# Engineering an antibody Fv against RNA polymerase sigma-70 factor

The target is a bacterial RNA polymerase sigma-70 factor, possibly a single domain of it: MNKQITFIDIVKRHRGILYKVITMYCTNDDDKKDLEQEILIQIWKSLSSYNDSYAITTWLYRISMNVAISHYRKTFKKKVTLYD

The starting Fv, with its heavy chain (HC) and light chain (LC) each numbered sequentially: VH: EVKLEESGGGLVQPGGSMKLSCAASGFALPIMLVDWVRQSPEKGLEWVAEIDLKANGGATNYAESVKGRFTISRDDSRSVVYLQMNNLKPEDTGIYYCTGFGLAYWGQGTTLTVSS VL: DIVLTQSPASLAVSLGQRATISCRASESLVYNGNNQLNWFQQKAGQPPKFLIYAASKLFSGVPARFSGSGSGTDFSLIIHPVEEDDTAVYFCQQSASDTLTFGGGTKLEIK

Nothing here is tested in the laboratory; all structures and effects on binding are computed predictions.

## Round 1

The first variant is HC A28->S / HC M32->K / LC L58->I. HC A28 grazes target Q37 and I41, HC M32 grazes Q4, and LC L58 forms a backbone hydrogen bond with R13.

It ranks far lower than the starting design, which remains the current lead. No reliable binding geometry emerges, and the modest original contacts do not explain so large a loss.

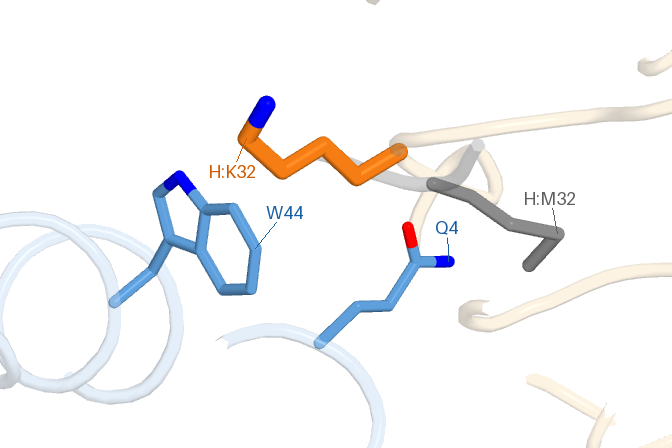
HC M32->K near target Q4 and W44, with the old side chain in gray, the new one in orange and target residues in blue. Here and below, any dashes link polar atoms that lie close in one sampled model; the text counts only contacts that most of the models share.

## Round 2

Next comes HC F27->E / HC I31->Q / LC Q36->Y. HC F27 rests against target I8 and L40. HC I31 lies against F7, L40, I41 and W44 and makes a backbone hydrogen bond to Q4. LC Q36 hydrogen-bonds to N2.

The combination is predicted to be very harmful, and the Fv cannot be placed with confidence. Putting charged and polar groups against a hydrophobic patch is a plausible cause, since burying them sheds water without supplying replacement partners.

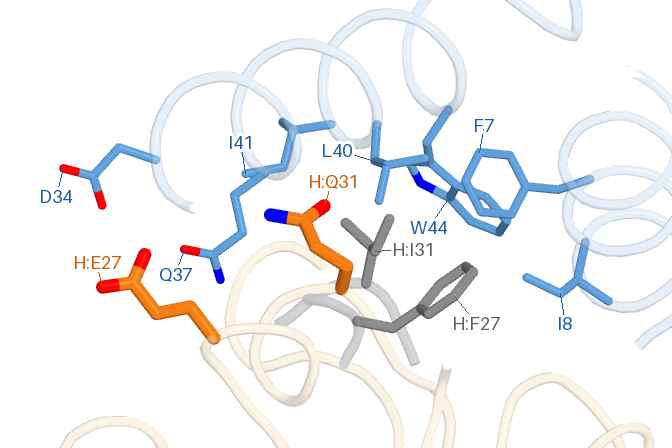
HC I31->Q / HC F27->E, overlaid on the earlier pose, near target F7, I8, L40, I41 and W44.

## Round 3

In HC D35->I / LC S60->E / LC L100->W, two sites face target M1: HC D35 brushes it and LC L100 sits against it. LC S60 contacts K12 and R13 and makes backbone hydrogen bonds with D9 and K12.

This variant is expected to be a much weaker binder, and its placement is uncertain. Glutamate might suit the basic K12 and R13, but it also approaches acidic D9, and the larger side chains may crowd the interface. The effects cannot be separated.

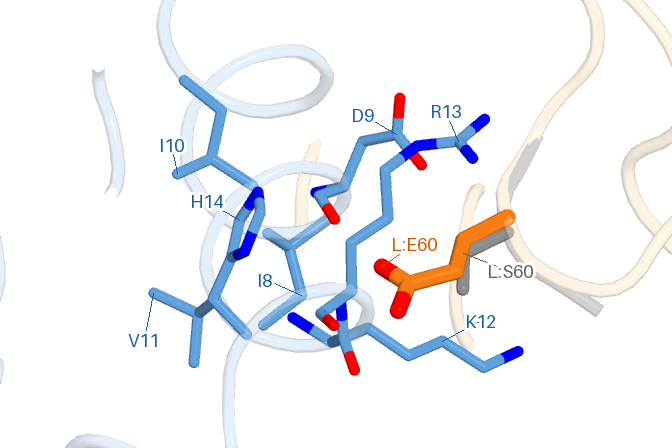
LC S60->E, overlaid on the earlier pose, near target D9, K12 and R13.

## Round 4

HC G102->S adds a small side chain in CDR-H3, where glycine only skims target M1, Q4 and I5.

The substitution is predicted to stabilize the complex and enters the current lead. Serine hydrogen-bonds to target N2 and nestles against I5. Nearby, target M1 leaves HC L33 and LC L100 for LC Y53 and K57, and LC Q36 loses its bond to N2. The gain may reflect both the new hydroxyl and this resettling of the target's N-terminus.

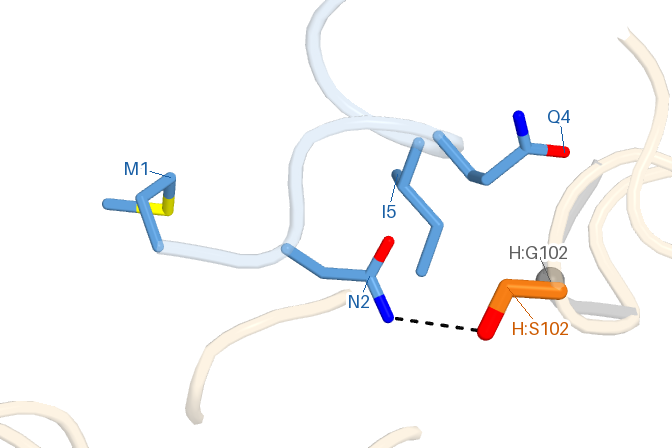
HC G102->S beside target M1, N2, Q4 and I5.

## Round 5

This round tests HC L33->V / HC L53->N / HC F101->Y. HC L33 meets target Q4, partly through a backbone hydrogen bond. HC L53 leans on W44, and HC F101 covers Q4, F7 and I8.

The set is predicted to be harmless but no improvement, so it is not kept. Valine preserves the Q4 interactions, while asparagine only brushes Q4 and W44. Tyrosine gives up Q4 but still covers F7 and I8, suggesting that the retained ring does the essential work.

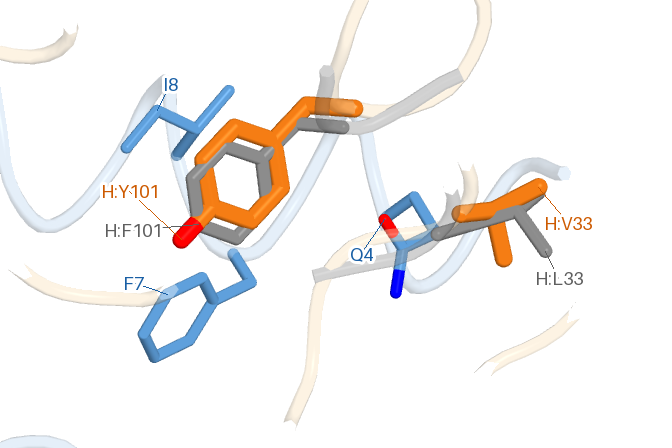
HC F101->Y / HC L33->V beside target Q4, F7 and I8.

## Round 6

The substitutions are HC A28->P / HC A55->E / LC N34->T. In the current lead, HC A28 contacts target Q37, HC A55 makes no consistent contact, and LC N34 lies against M1.

The variant ranks higher, and all three are carried forward. Proline reaches target L40 and I41 as well as Q37, glutamate hydrogen-bonds to W44, and threonine only grazes M1. Proline's nonpolar ring suits the aliphatic surface and may stiffen CDR-H1, while a carboxylate can accept a bond from the indole NH. Either could contribute.

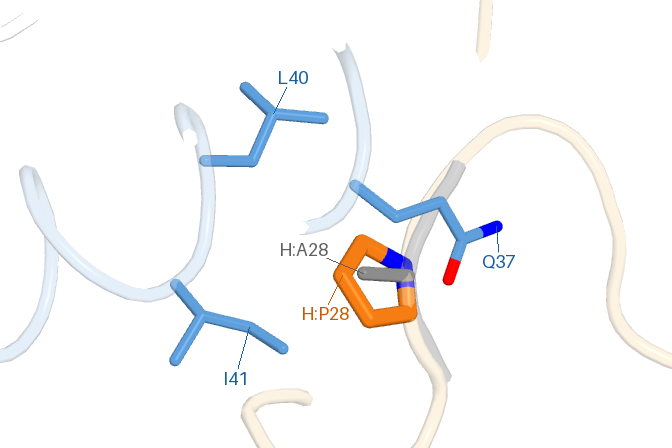
HC A28->P beside target Q37, L40 and I41.

## Round 7

HC F101->L / LC Y53->H / LC F59->D alters three aromatic residues. HC F101 covers target Q4, F7 and I8. Framework residue LC Y53 contacts I5 and hydrogen-bonds to D9, while LC F59 spans I8, D9 and K12.

Together they are predicted to destabilize the complex severely, leaving no dependable pose. The smaller side chains probably cover less of the helix, and the new aspartate may be repelled by target D9.

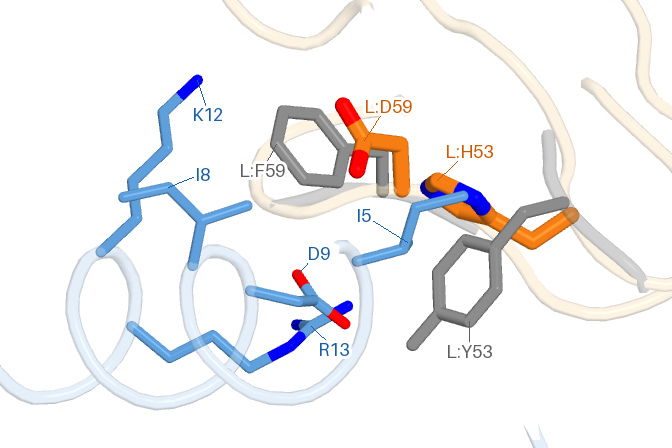
LC Y53->H / LC F59->D, overlaid on the earlier pose, near target I5, I8, D9 and K12.

## Round 8

The next variant carries HC G26->Q / HC F27->W / HC L53->T. HC G26 skims target L40, HC F27 now sits among F7, I8, V11 and L40, and HC L53 rests on W44.

A much weaker binder is expected. Glutamine gains a backbone hydrogen bond to target Q37, and tryptophan keeps the old partners and adds R15. However, threonine loses W44 and merely brushes Q4, and HC F101 slips off Q4. The larger ring or the loss of a flexible glycine may strain the loop; added contacts need not mean a better fit.

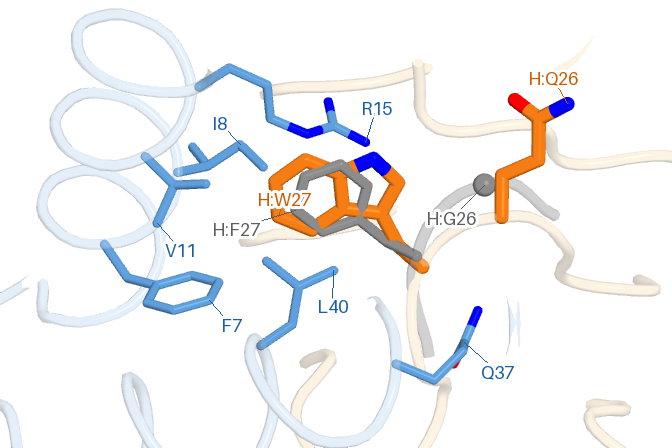
HC F27->W / HC G26->Q beside target F7, I8, V11, R15, Q37 and L40.

## Round 9

HC F101->S is made alone, replacing the CDR-H3 ring that lies over target Q4, F7 and I8.

It ranks far below the current lead. The Fv adopts a different pose, with serine hydrogen-bonded to target N66. Since tyrosine was tolerated here, the likely inference is that a large ring over F7 and I8 anchors the original arrangement.

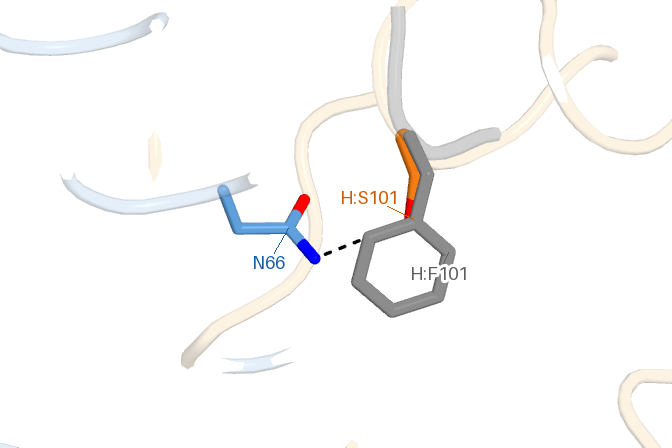
HC F101->S and target N66, with the previous binder overlaid on the new pose.

## Round 10

LC Q36->E introduces a negative charge at a CDR-L1 position that no longer contacts the target consistently.

The ranking is essentially unchanged, and glutamine stays. Glutamate only grazes target M1 and N2, probably too loosely for its charge to matter.

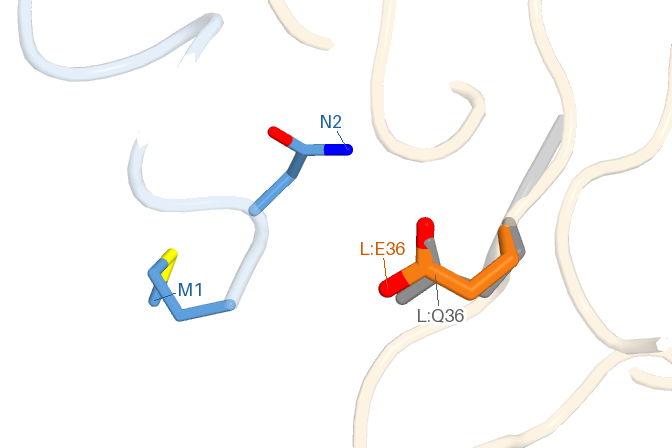
LC Q36->E near target M1 and N2.

## Round 11

Here the substitutions are HC F27->Y / LC N38->E / LC Y53->I. HC F27 contacts target F7, I8, V11 and L40, and LC N38 brushes I5. LC Y53 lies against I5 and D9, hydrogen-bonding to the latter.

The predicted effect is strongly harmful. The new tyrosine keeps phenylalanine's partners, but glutamate makes no lasting contact, and isoleucine meets target M1 and I5 while abandoning D9. Losing that hydrogen bond is a reasonable suspect, though the other substitutions may share the cost.

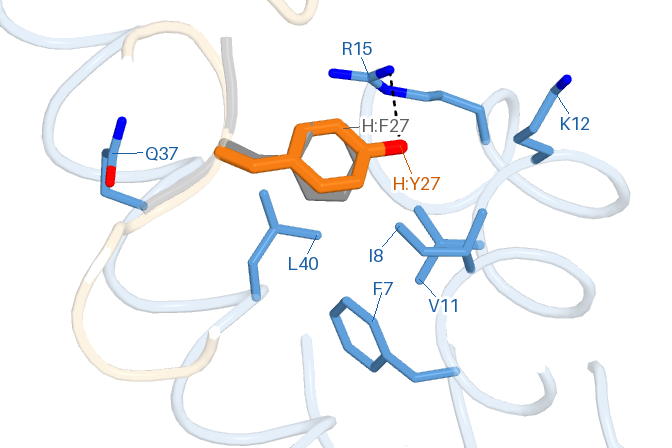
HC F27->Y beside target F7, I8, V11 and L40.

## Round 12

HC P30->K / LC T34->N changes a proline with no regular target partner and restores asparagine where threonine skims target M1.

The pair is predicted to be harmless, without displacing the current lead. Lysine just reaches target I41, and asparagine also skims M1. Both sites appear peripheral, which suggests that the gain in round 6 came mainly from the HC.

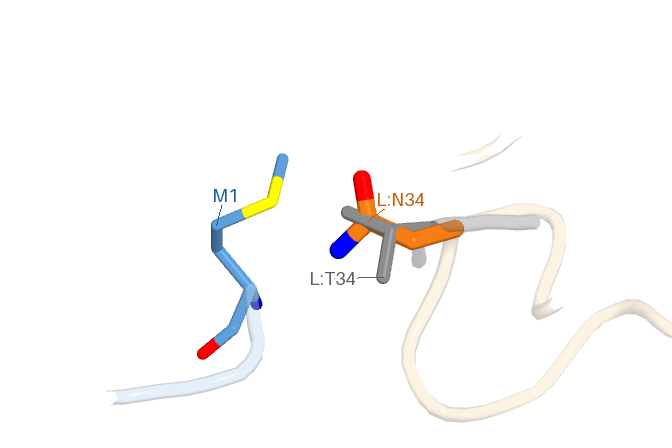
LC T34->N near target M1.

## Round 13

This variant combines HC L33->M / HC F101->G / LC K57->S. HC L33 contacts target Q4 and bonds to it through the backbone, HC F101 covers Q4, F7 and I8, and LC K57 lies against M1.

Predicted binding is far weaker, and no convincing arrangement is found. Given round 9, removing the HC F101 ring could be enough to explain this, although the other substitutions are not tested alone.

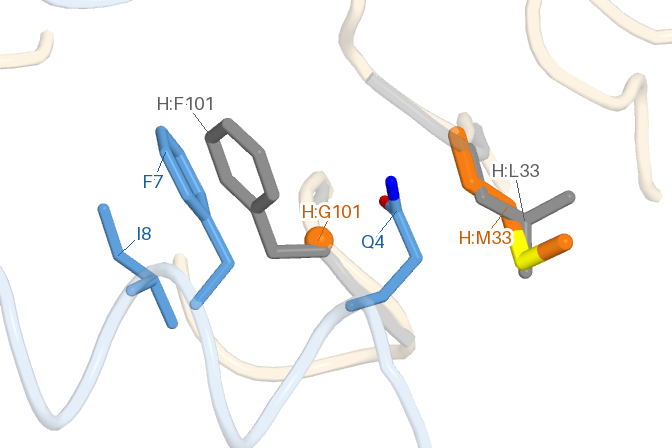
HC F101->G / HC L33->M, overlaid on the earlier pose, near target Q4, F7 and I8.

## Round 14

HC L29->F / HC L33->K lies entirely within CDR-H1. HC L29 has no persistent target contact, while HC L33 rests against target Q4 and makes a backbone hydrogen bond to it.

The variant is expected to be a stronger binder and becomes the current lead. Lysine keeps the same Q4 interactions, and phenylalanine stays clear of the target, so the contacts do not explain the gain. Better internal support for the loop is one possibility.

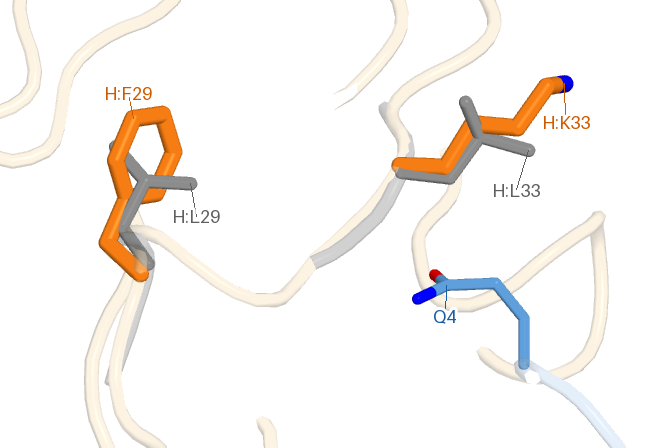
HC L33->K / HC L29->F with target Q4.

## Round 15

LC L58->F enlarges a CDR-L2 residue that forms a backbone hydrogen bond with target R13.

It ranks about level with the current lead, and leucine is retained. The bond survives, as is reasonable for an interaction that does not directly use this side chain.

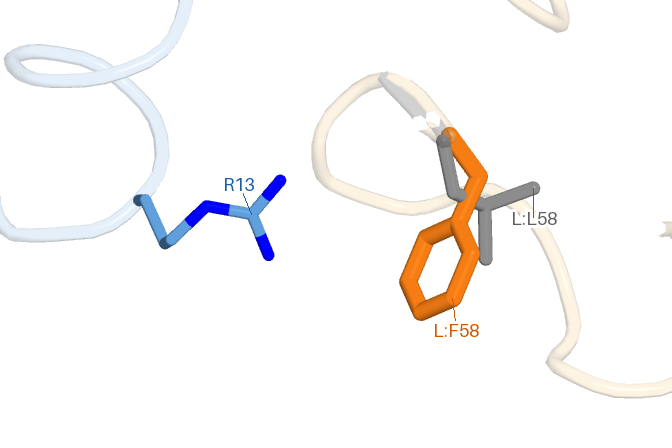
LC L58->F beside target R13.

## Round 16

HC S102->G / LC T34->N restores two starting residues. HC S102 hydrogen-bonds to target N2 and contacts I5, while LC T34 grazes M1.

The reversions are predicted to leave stability about the same and are not adopted. Glycine only skims target N2, Q4 and I5, and asparagine skims M1. The serine that helped in round 4 thus seems dispensable here, a sign that a substitution's value can depend on its background.

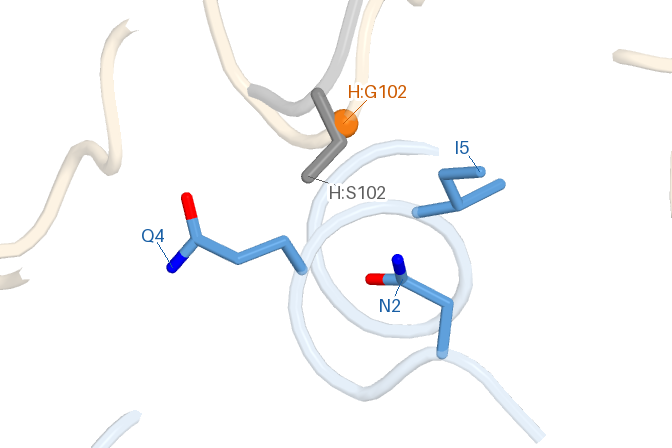
HC S102->G near target N2, Q4 and I5.

## Round 17

HC I31->V / HC L53->P / LC F59->L trims three hydrophobic residues. HC I31 contacts target F7 and W44 and bonds to Q4 through the backbone. HC L53 leans on W44, and LC F59 spans I8, D9 and K12.

The variant ranks much lower and is set aside. Valine keeps target Q4 and W44 but loses F7, proline only brushes Q4 and W44, and leucine retains just D9. HC E55 also loses its hydrogen bond to W44. These losses probably add up, showing that nonpolar residues need the right reach and shape.

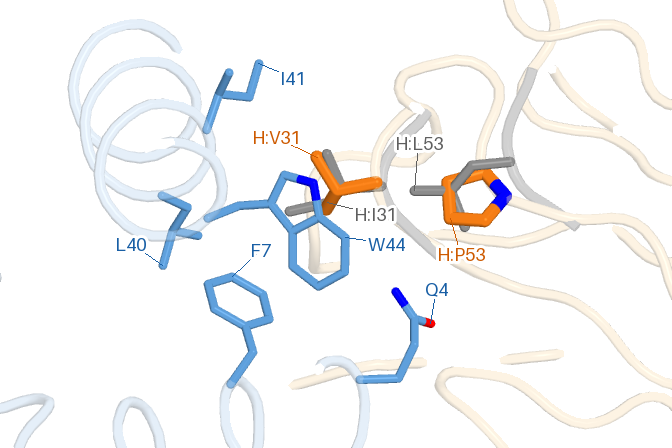
HC I31->V / HC L53->P beside target Q4, F7, L40, I41 and W44.

## The resulting design

The best design is the one from round 14: VH: EVKLEESGGGLVQPGGSMKLSCAASGFPFPIMKVDWVRQSPEKGLEWVAEIDLKENGGATNYAESVKGRFTISRDDSRSVVYLQMNNLKPEDTGIYYCTGFSLAYWGQGTTLTVSS VL: DIVLTQSPASLAVSLGQRATISCRASESLVYNGTNQLNWFQQKAGQPPKFLIYAASKLFSGVPARFSGSGSGTDFSLIIHPVEEDDTAVYFCQQSASDTLTFGGGTKLEIK

It carries HC A28->P / HC L29->F / HC L33->K / HC A55->E / HC G102->S / LC N34->T. It ranks far higher than the starting Fv, and its interface is predicted with confidence.

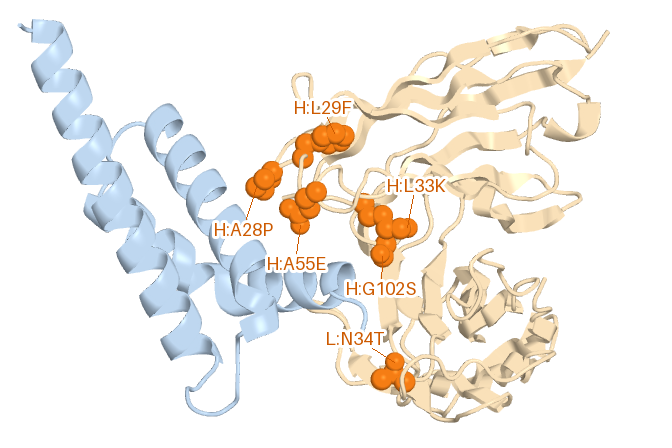
The final complex, with the target in pale blue, the binder in pale orange and side chains that differ from the start as orange spheres.

## What this target wants from a binder

The predictions favor close nonpolar coverage of the helical surface formed by target F7, I8, V11, L40, I41 and W44. The clearest requirement is a large ring at HC 101, either phenylalanine or tyrosine. Around it, the favored design has HC F27, P28 and I31, with HC Y105 against target I8 and HC L53 against W44.

On the LC, the predictions favor keeping F50 and Y53 against target I5, and F59 across I8, D9 and K12. Polar contacts complete the fit: LC Y53 bonds to target D9, HC E55 to W44, and HC S102, less critically, to N2. Backbone hydrogen bonds link HC I31 and K33 to target Q4, and LC L58 and S60 to D9, K12 and R13. HC 30 and 33 and LC 34, 36 and 58 appear to allow some variation.

The models argue most directly against a tiny residue at HC 101. They also disfavor polar or charged groups on the hydrophobic patch, shrinking several contact residues together, and giving up the LC Y53 bond to target D9, although these warnings rest on combined substitutions.